The target is a DUF3024 domain-containing protein.

Target sequence: MMRSAAMTSANLRLSPHPNDLDRKRIERGLENRKRYRYVSPLVKATAGGYHISSPCCSRNIDPEGGIVDVALLIHEVDTGRWQLYAREHAARRWGLHSIHEKLSDALEEINLDPERIFWQ

Starting nanobody (VHH), numbered sequentially along the chain: EVQLVESGGGLVQPGGSLRLSCAASGVTFTEYLVGWFRQAPGKGREFVATHLHPYKPDRTNYADSVKGRFTISRDNAGNSVYLQMNSLRAEDTAVYYCLFQTLYISDGELPYYYWGQGTQVTVSS

The predicted pose of the binder on its target:
């Protein structure tokens, strides 16, 4: 289904993301998170970006140690900006949380997590 | 059919003001982030401002080059987004595009984007 308003196909350039260098950079950057440092987050490539998941961050909510969604990072080719999505677990969808000029700013938002939405 | 119509561009002297409008039809306006981007000749498209959430009016972001001079606002009832541009400078000369982007995506999907056709802003002495 086409949802184009007026832009030409020239704006559909291939994104430089995902790539393995930046995937590893994200993994290293998550080491600076303020909470749940005792788990090892998983960073996987996905279309246009990176999917971050983790062993369950909640106390005893999943005693079997399940993997929960943490964040989705999408790099928008036309603007060069990073879109940070948070998981809406009950609705089973990603909701746009913030937009950042730099990957490092997006990672800082995830790491600080002042609203406790990425690392419950 | 989704349509985005920008208006309000024109020629203005440095220090002047313009108000850009973008009216949307064919969408549920409150399911979208709205924003403004600009493109000067020979350059890539540059972020200007976003109004991230339809019901959280303090969720706005601006490029450093326009902070304090430009204000984005949205009118959910009128399906419109605005950009008030004050203290305009020659470096603000560009085609300005409004952007509507989906706020929510399902697993494995990419966000959908709607761009307007653009409105020219020219700032010259």
């Amino acid at each position: 289904m086409m949802r184009s308003a007026a832009m030409t196909s020239a704006n559909l350039r291939l994104s430089p993301h995902p790539n393995d260098l930046d995937r590893k950079r994200i993994e290293r950057g998550l080491e600076n998170r303020k909470r749940y440092r005792y788990v090892s987050p998983l960073v996987k490539a996905t279309a246009g970006g990176y999917h971050i998941s983790s062993p369950c961050c909640s106390r005893n909510i999943d005693p079997e140690g399940g993997i929960v969604d943490v964040a989705l990072l999408i790099h928008e080719v036309d603007t060069g900006r990073w879109q940070l999505y948070a998981r809406e677990h009950a609705a089973r969808r990603w909701g746009l949380h913030s937009i950042h000029e730099k990957l490092s700013d997006a990672l800082e938002e995830i790491n600080l997590d002042p609203e406790r939405i990425f690392w419950q | 059919e989704v349509q985005l119509v920008e208006s309000g561009g024109g020629l203005v002297q440095p220090g002047g003001s313009l108000r850009l409008s973008c009216a949307a039809s064919g969408v549920t306006f409150t399911e979208y982030l709205v924003g403004w981007f600009r493109q000067a000749p020979g350059k890539g498209r540059e972020f200007v401002a976003t109004h991230l959430h339809p019901y959280k009016p303090d969720r706005t972001n601006y490029a450093d080059s326009v902070k304090g001079r430009f204000t984005i606002s949205r009118d959910n009832a009128g399906n419109s987004v605005y950009l008030q541009m004050n203290s305009l400078r020659a470096e603000d000369t560009a085609v300005y595009y409004c952007l509507f982007q989906t706020l929510y995506i399902s697993d494995g999907e990419l966000p959908y984007y709607y761009w307007g056709q653009g409105t020219q802003v020219t700032v010259s002495s």

All structures and outcomes described here come from computation, and none from experiment.

## Mutant 1: P111->M

P111, in the binder's CDR3, only grazes the target's Q83 and Y85. What does P111->M do?

Prediction: The substitution is computed to be unfavorable, so the starting design remains the reference. Methionine rests against Q83, but binder I105 loses its packing with target W94. Proline's rigid ring may help shape the loop for its neighbors.

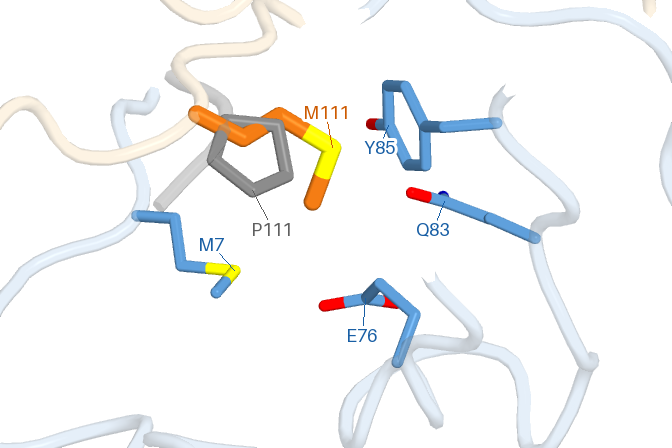
P111->M with target M7, E76, Q83 and Y85, showing the old side chain in gray, the new one in orange and target residues in blue. Dashes in these pictures mark polar contacts in a single prediction; the description keeps to bonds found in a majority of the models.

## Mutant 2: Y113->L

Y113 in CDR3 lies against the target's E76 and hydrogen-bonds to its Q83. How does Y113->L fare?

Prediction: Leucine is computed to be favorable, and this mutant becomes the reference. It keeps the E76 contact and gives up the hydrogen bond. A compact nonpolar side chain may fit better along the glutamate's carbon stem, though the contacts alone do not explain the gain.

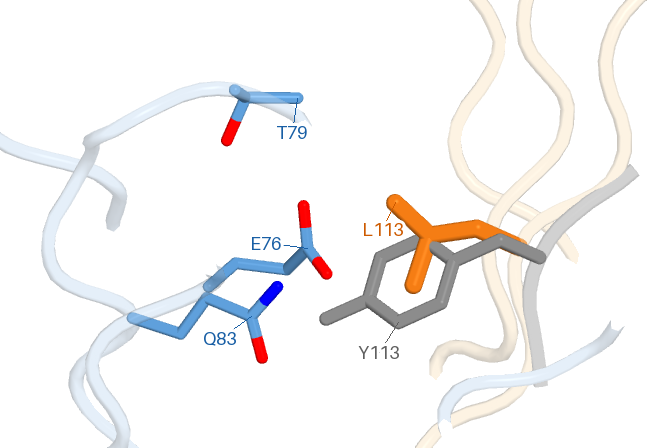
Y113->L beside target E76, T79 and Q83.

## Mutant 3: I105->A

I105 in CDR3 presses against target Y85 and W94, and its backbone hydrogen-bonds to that of W94. What follows from I105->A?

Prediction: This change is computed to be unfavorable. The backbone bond survives, but the packing against both aromatic residues disappears. A methyl group is probably too small to cover this hydrophobic surface.

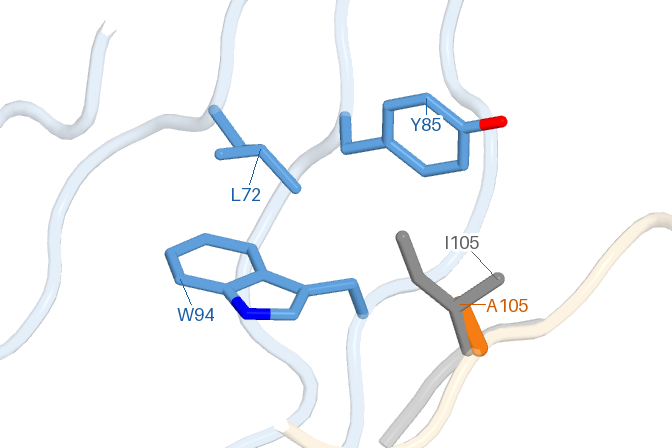
I105->A with target L72, Y85 and W94.

## Mutant 4: Y104->N

Y104 in CDR3 lies across the target's E88, R93 and G95. What is the effect of Y104->N?

Prediction: The mutant is computed to be unfavorable. Asparagine retains only the R93 contact, which suggests that a small polar group cannot replace the broad face of a ring.

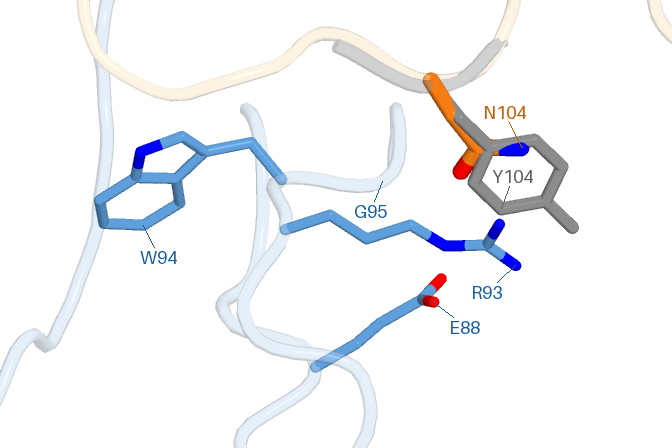
Y104->N near target E88, R93, W94 and G95.

## Mutant 5: D107->L

D107 in CDR3 forms a salt bridge with target R87 and also sits near the like-charged target D69. What happens with D107->L?

Prediction: The substitution is computed to be favorable and joins L113 in the reference. Leucine settles against target T46 and H51, and the binder shifts its pose. Binder I105 now reaches target L72, and the backbone of binder G108 hydrogen-bonds to T46. Binder L33, Y104 and I105 lose their packing with target I99, E88 and W94, respectively.

Relief of charge repulsion and the new packing plausibly outweigh the lost salt bridge, although the shift makes the cause hard to isolate.

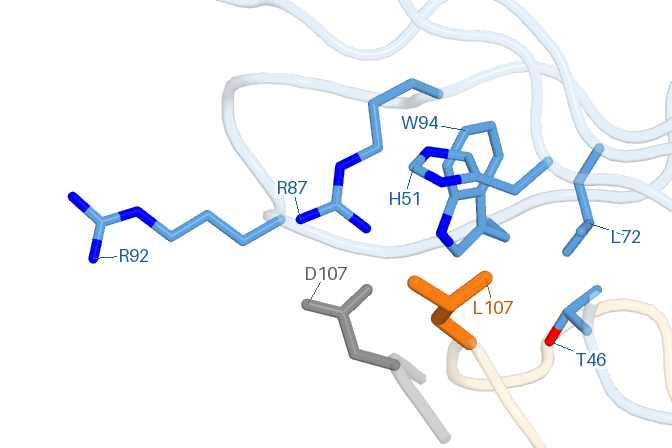
D107->L among target T46, H51, L72, R87, R92 and W94.

## Mutant 6: G108->A

G108 in CDR3 touches the target through its backbone hydrogen bond to T46. How does G108->A compare with the reference?

Prediction: Alanine is computed to be strongly unfavorable. It only brushes T46, the hydrogen bond is gone, and binder L107 also loses its hold on T46. Gains elsewhere, between binder Q101, Y104 and L110 and target Y85, E88 and L12, respectively, do not compensate. The loop may need a backbone conformation that glycine adopts more easily than other residues.

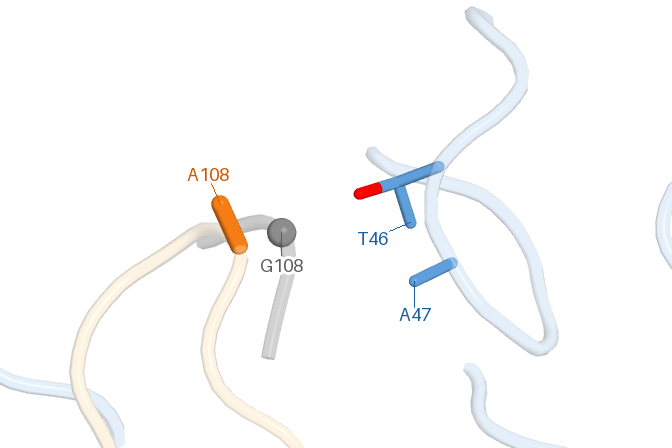
G108->A next to target T46 and A47.

## Mutant 7: I105->W

In the reference, binder I105 nestles against target L72 and Y85 and keeps its backbone bond with W94. What does I105->W bring?

Prediction: The outcome is computed to be strongly unfavorable. The binder can no longer be placed reliably on the target, so there are no new contacts to interpret. Tryptophan is probably too bulky for a site that alanine underfills.

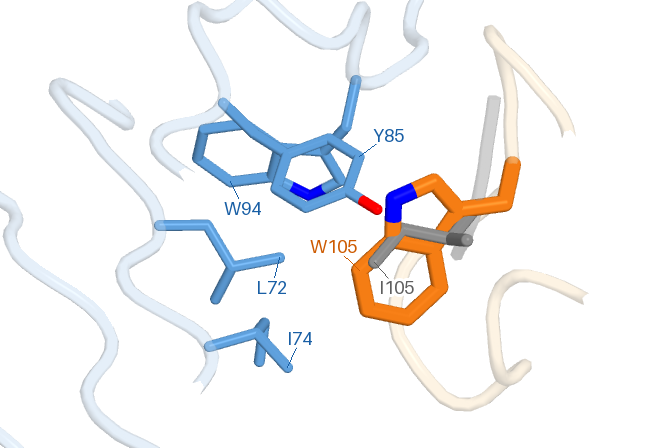
I105->W with target L72, I74, Y85 and W94.

## Mutant 8: L113->T

L113 in CDR3 leans on target E76. What is the result of L113->T?

Prediction: Threonine is computed to be unfavorable. It makes only glancing contact with target A6, M7 and E76, probably because it is too short to lie along the glutamate. Binder L110 gains packing with target L12 and A47, and binder P111 with target I74, without making up the difference.

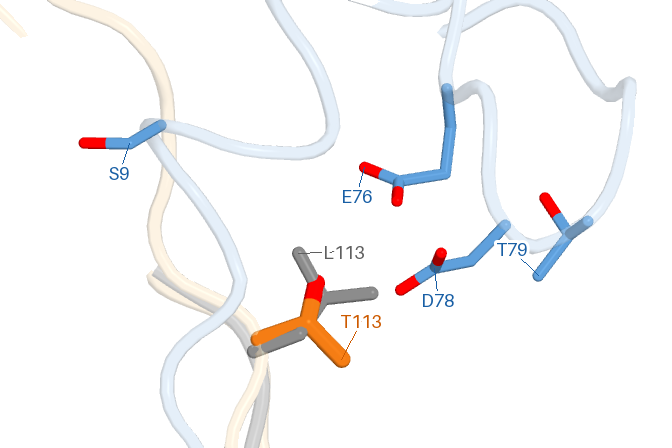
L113->T near target S9, E76, D78 and T79.

## Mutant 9: L113->S

The reference still has L113 against the target's E76. How does L113->S turn out?

Prediction: This substitution is also computed to be unfavorable. Serine leaves E76 and just skims target A6, M7 and T8, although binder L110 and P111 pick up target A47 and I74, respectively. Like threonine, it seems to lack leucine's nonpolar reach.

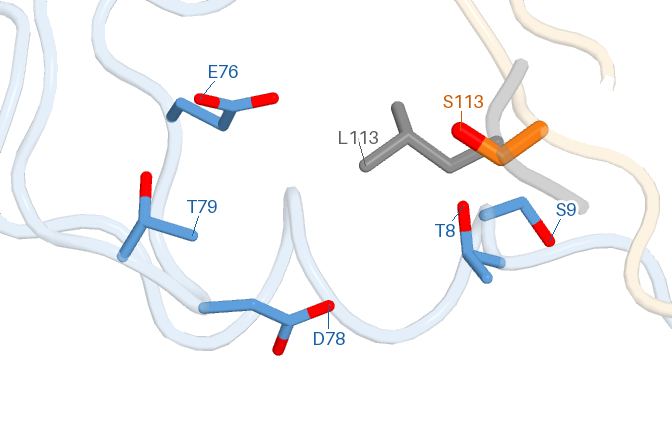
L113->S near target T8, S9, E76, D78 and T79.

## Mutant 10: L107->T

L107 in CDR3 sits against target T46 and H51. What does L107->T change?

Prediction: The mutant is computed to be about neutral, and the reference keeps leucine. Threonine holds on to H51 and trades the T46 contact for a hydrogen bond to target W94. Binder Y104 and L110 also gain packing with target E88 and A47, respectively. Since leucine and threonine do about equally well, shedding aspartate's charge may matter more here than adding hydrophobic bulk.

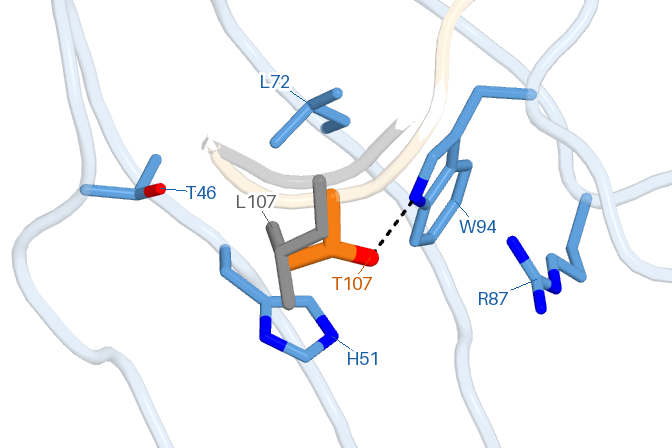
L107->T among target T46, H51, L72, R87 and W94.

## Mutant 11: L52->I

L52, in the binder's CDR2, contacts target L96. What comes of L52->I?

Prediction: Isoleucine is computed to be favorable and is carried forward with L107 and L113. It keeps L96 and extends to target S98 and I99, while binder Q101 gains a hydrogen bond to target Y85. The two side chains are isomers, so the benefit probably comes from shape, with branching nearer the backbone suiting this largely nonpolar patch.

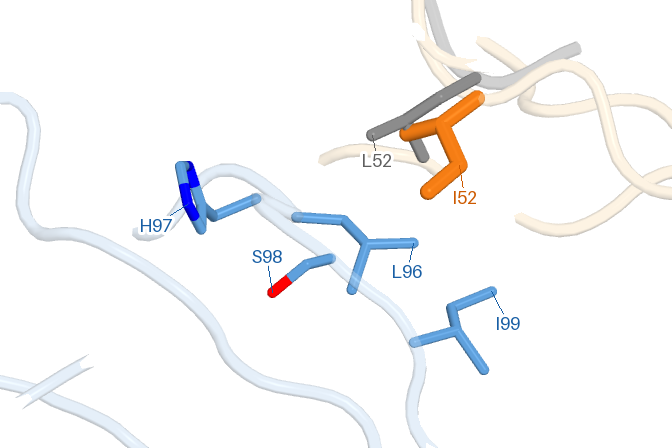
L52->I along target L96, H97, S98 and I99.

## Mutant 12: G108->I

In the current reference, binder G108 makes only light contact with target T46 and A47. What is the effect of G108->I?

Prediction: The change is computed to be strongly unfavorable. Isoleucine does pack against target T46 and H51, so the new contacts do not account for the loss. Taken with the alanine mutant, this suggests that the loop depends on glycine's backbone freedom or its lack of a side chain.

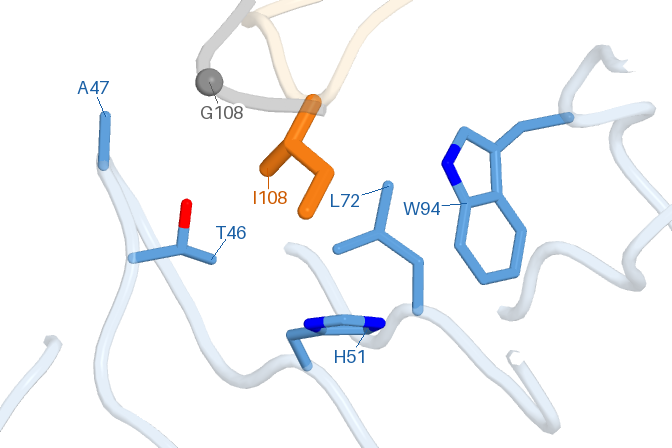
G108->I with target T46, A47, H51, L72 and W94.

## Mutant 13: Y104->F

Binder Y104 now hydrogen-bonds to target R93 and lies against R93 and G95. How does Y104->F fare?

Prediction: Phenylalanine is computed to make little difference, so tyrosine stays. The ring covers target E88, R93 and G95, while the hydrogen bond to R93 is lost, as is the one between binder Q101 and target Y85. Set beside the asparagine result, this implies that the ring matters more than the hydroxyl.

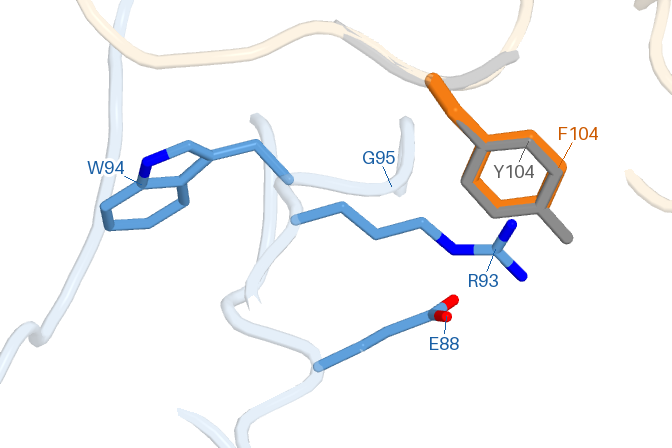
Y104->F near target E88, R93, W94 and G95.

## Mutant 14: R59->K

R59 in CDR2 hydrogen-bonds to the backbone of target H97 and forms a salt bridge with target E115. What happens with R59->K?

Prediction: The substitution is computed to be roughly neutral and is not adopted. Lysine keeps the bond to H97 but not the salt bridge, which therefore appears to contribute little. Either long, positive side chain can donate a hydrogen bond to the target's backbone.

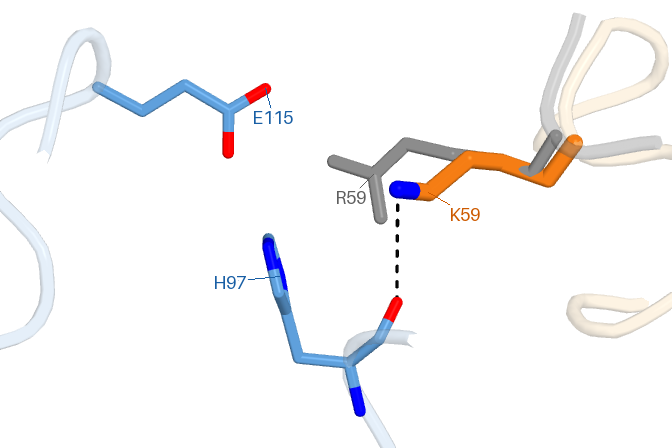
R59->K with target H97 and E115.

## Mutant 15: Y114->R

Y114 in CDR3 has only a faint contact with target M7 in the reference. What does Y114->R do?

Prediction: The outcome is computed to be essentially unchanged, and the reference retains tyrosine. Arginine finds no lasting partner on the target. This position probably lies at the edge of the interface, where even a new charge matters little.

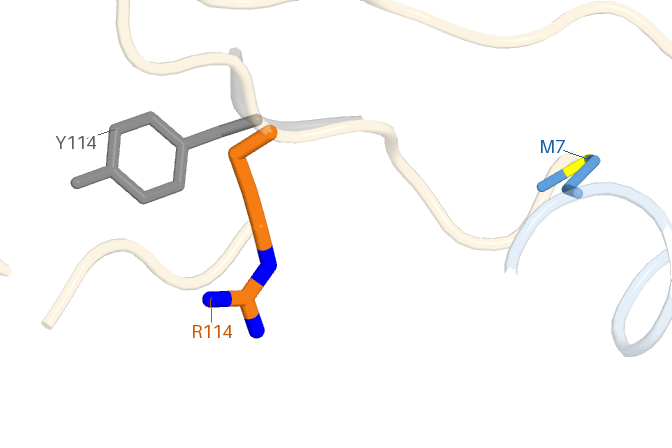
Y114->R beside target M7.

## Mutant 16: L113->H

Binder L113 continues to rest on target E76. What follows from L113->H?

Prediction: Histidine is computed to be unfavorable. It loses E76 and merely grazes target S4, A5 and A6. Binder Q101 loses its hydrogen bond to target Y85, and the framework residue W115 loses both its hydrogen bond and its packing with target D78. The polar ring seems to fit less well than leucine and may unsettle nearby contacts.

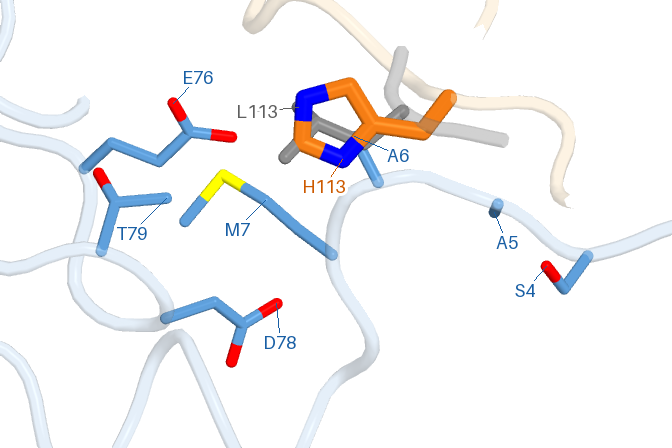
L113->H with target S4, A5, A6, M7, E76, D78 and T79.

## What this target wants from a binder

The best design combines Y113->L, D107->L and L52->I. It is computed to be far more favorable than the starting nanobody, and its interface is modelled with confidence.

Final sequence: EVQLVESGGGLVQPGGSLRLSCAASGVTFTEYLVGWFRQAPGKGREFVATHIHPYKPDRTNYADSVKGRFTISRDNAGNSVYLQMNSLRAEDTAVYYCLFQTLYISLGELPYLYWGQGTQVTVSS

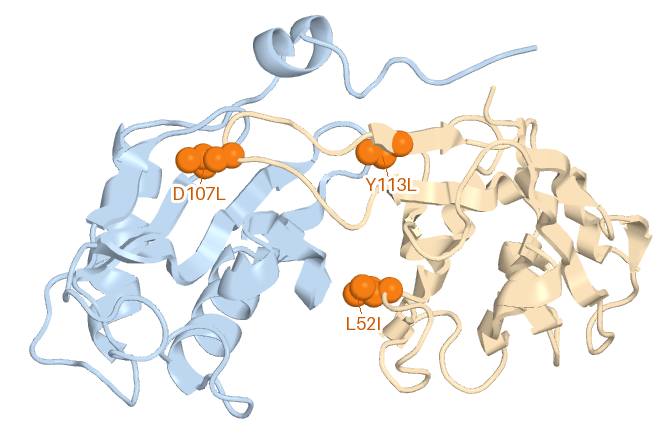
The whole final complex, with the target in pale blue, the binder in pale orange and the side chains that differ from the start as orange spheres.

CDR3 carries most of the modelled interface. Binder L103 and I105 pair backbone to backbone with target L96 and W94, binder Q101 hydrogen-bonds to target Q83 and Y85, and binder L110 contacts target L12 and A47. Outside that loop, binder L33 meets target L96, while framework residues F37, F47 and W115 cover the target's D78, T79 and R81. None of these side chains is varied apart from I105, so their individual importance is untested.

The predictions favor well-fitted aliphatic side chains on the binder: isoleucine at 52 against target L96, S98 and I99, isoleucine at 105 against target L72 and Y85, and leucine at 113 against target E76. They also favor an aromatic ring at 104 over target R93 and G95, an uncharged leucine or threonine at 107 beside target H51, glycine at 108 and proline at 111. Binder position 59 accepts arginine or lysine for its bond to target H97, and 114 tolerates tyrosine or arginine.

The predictions argue most strongly against replacing the binder's G108 or putting tryptophan at 105. They also disfavor small residues at 104 and 105, aspartate at 107, methionine at 111, and tyrosine, histidine or short polar residues at 113. In these models, fit and loop shape appear to count for more than keeping every salt bridge or side-chain hydrogen bond.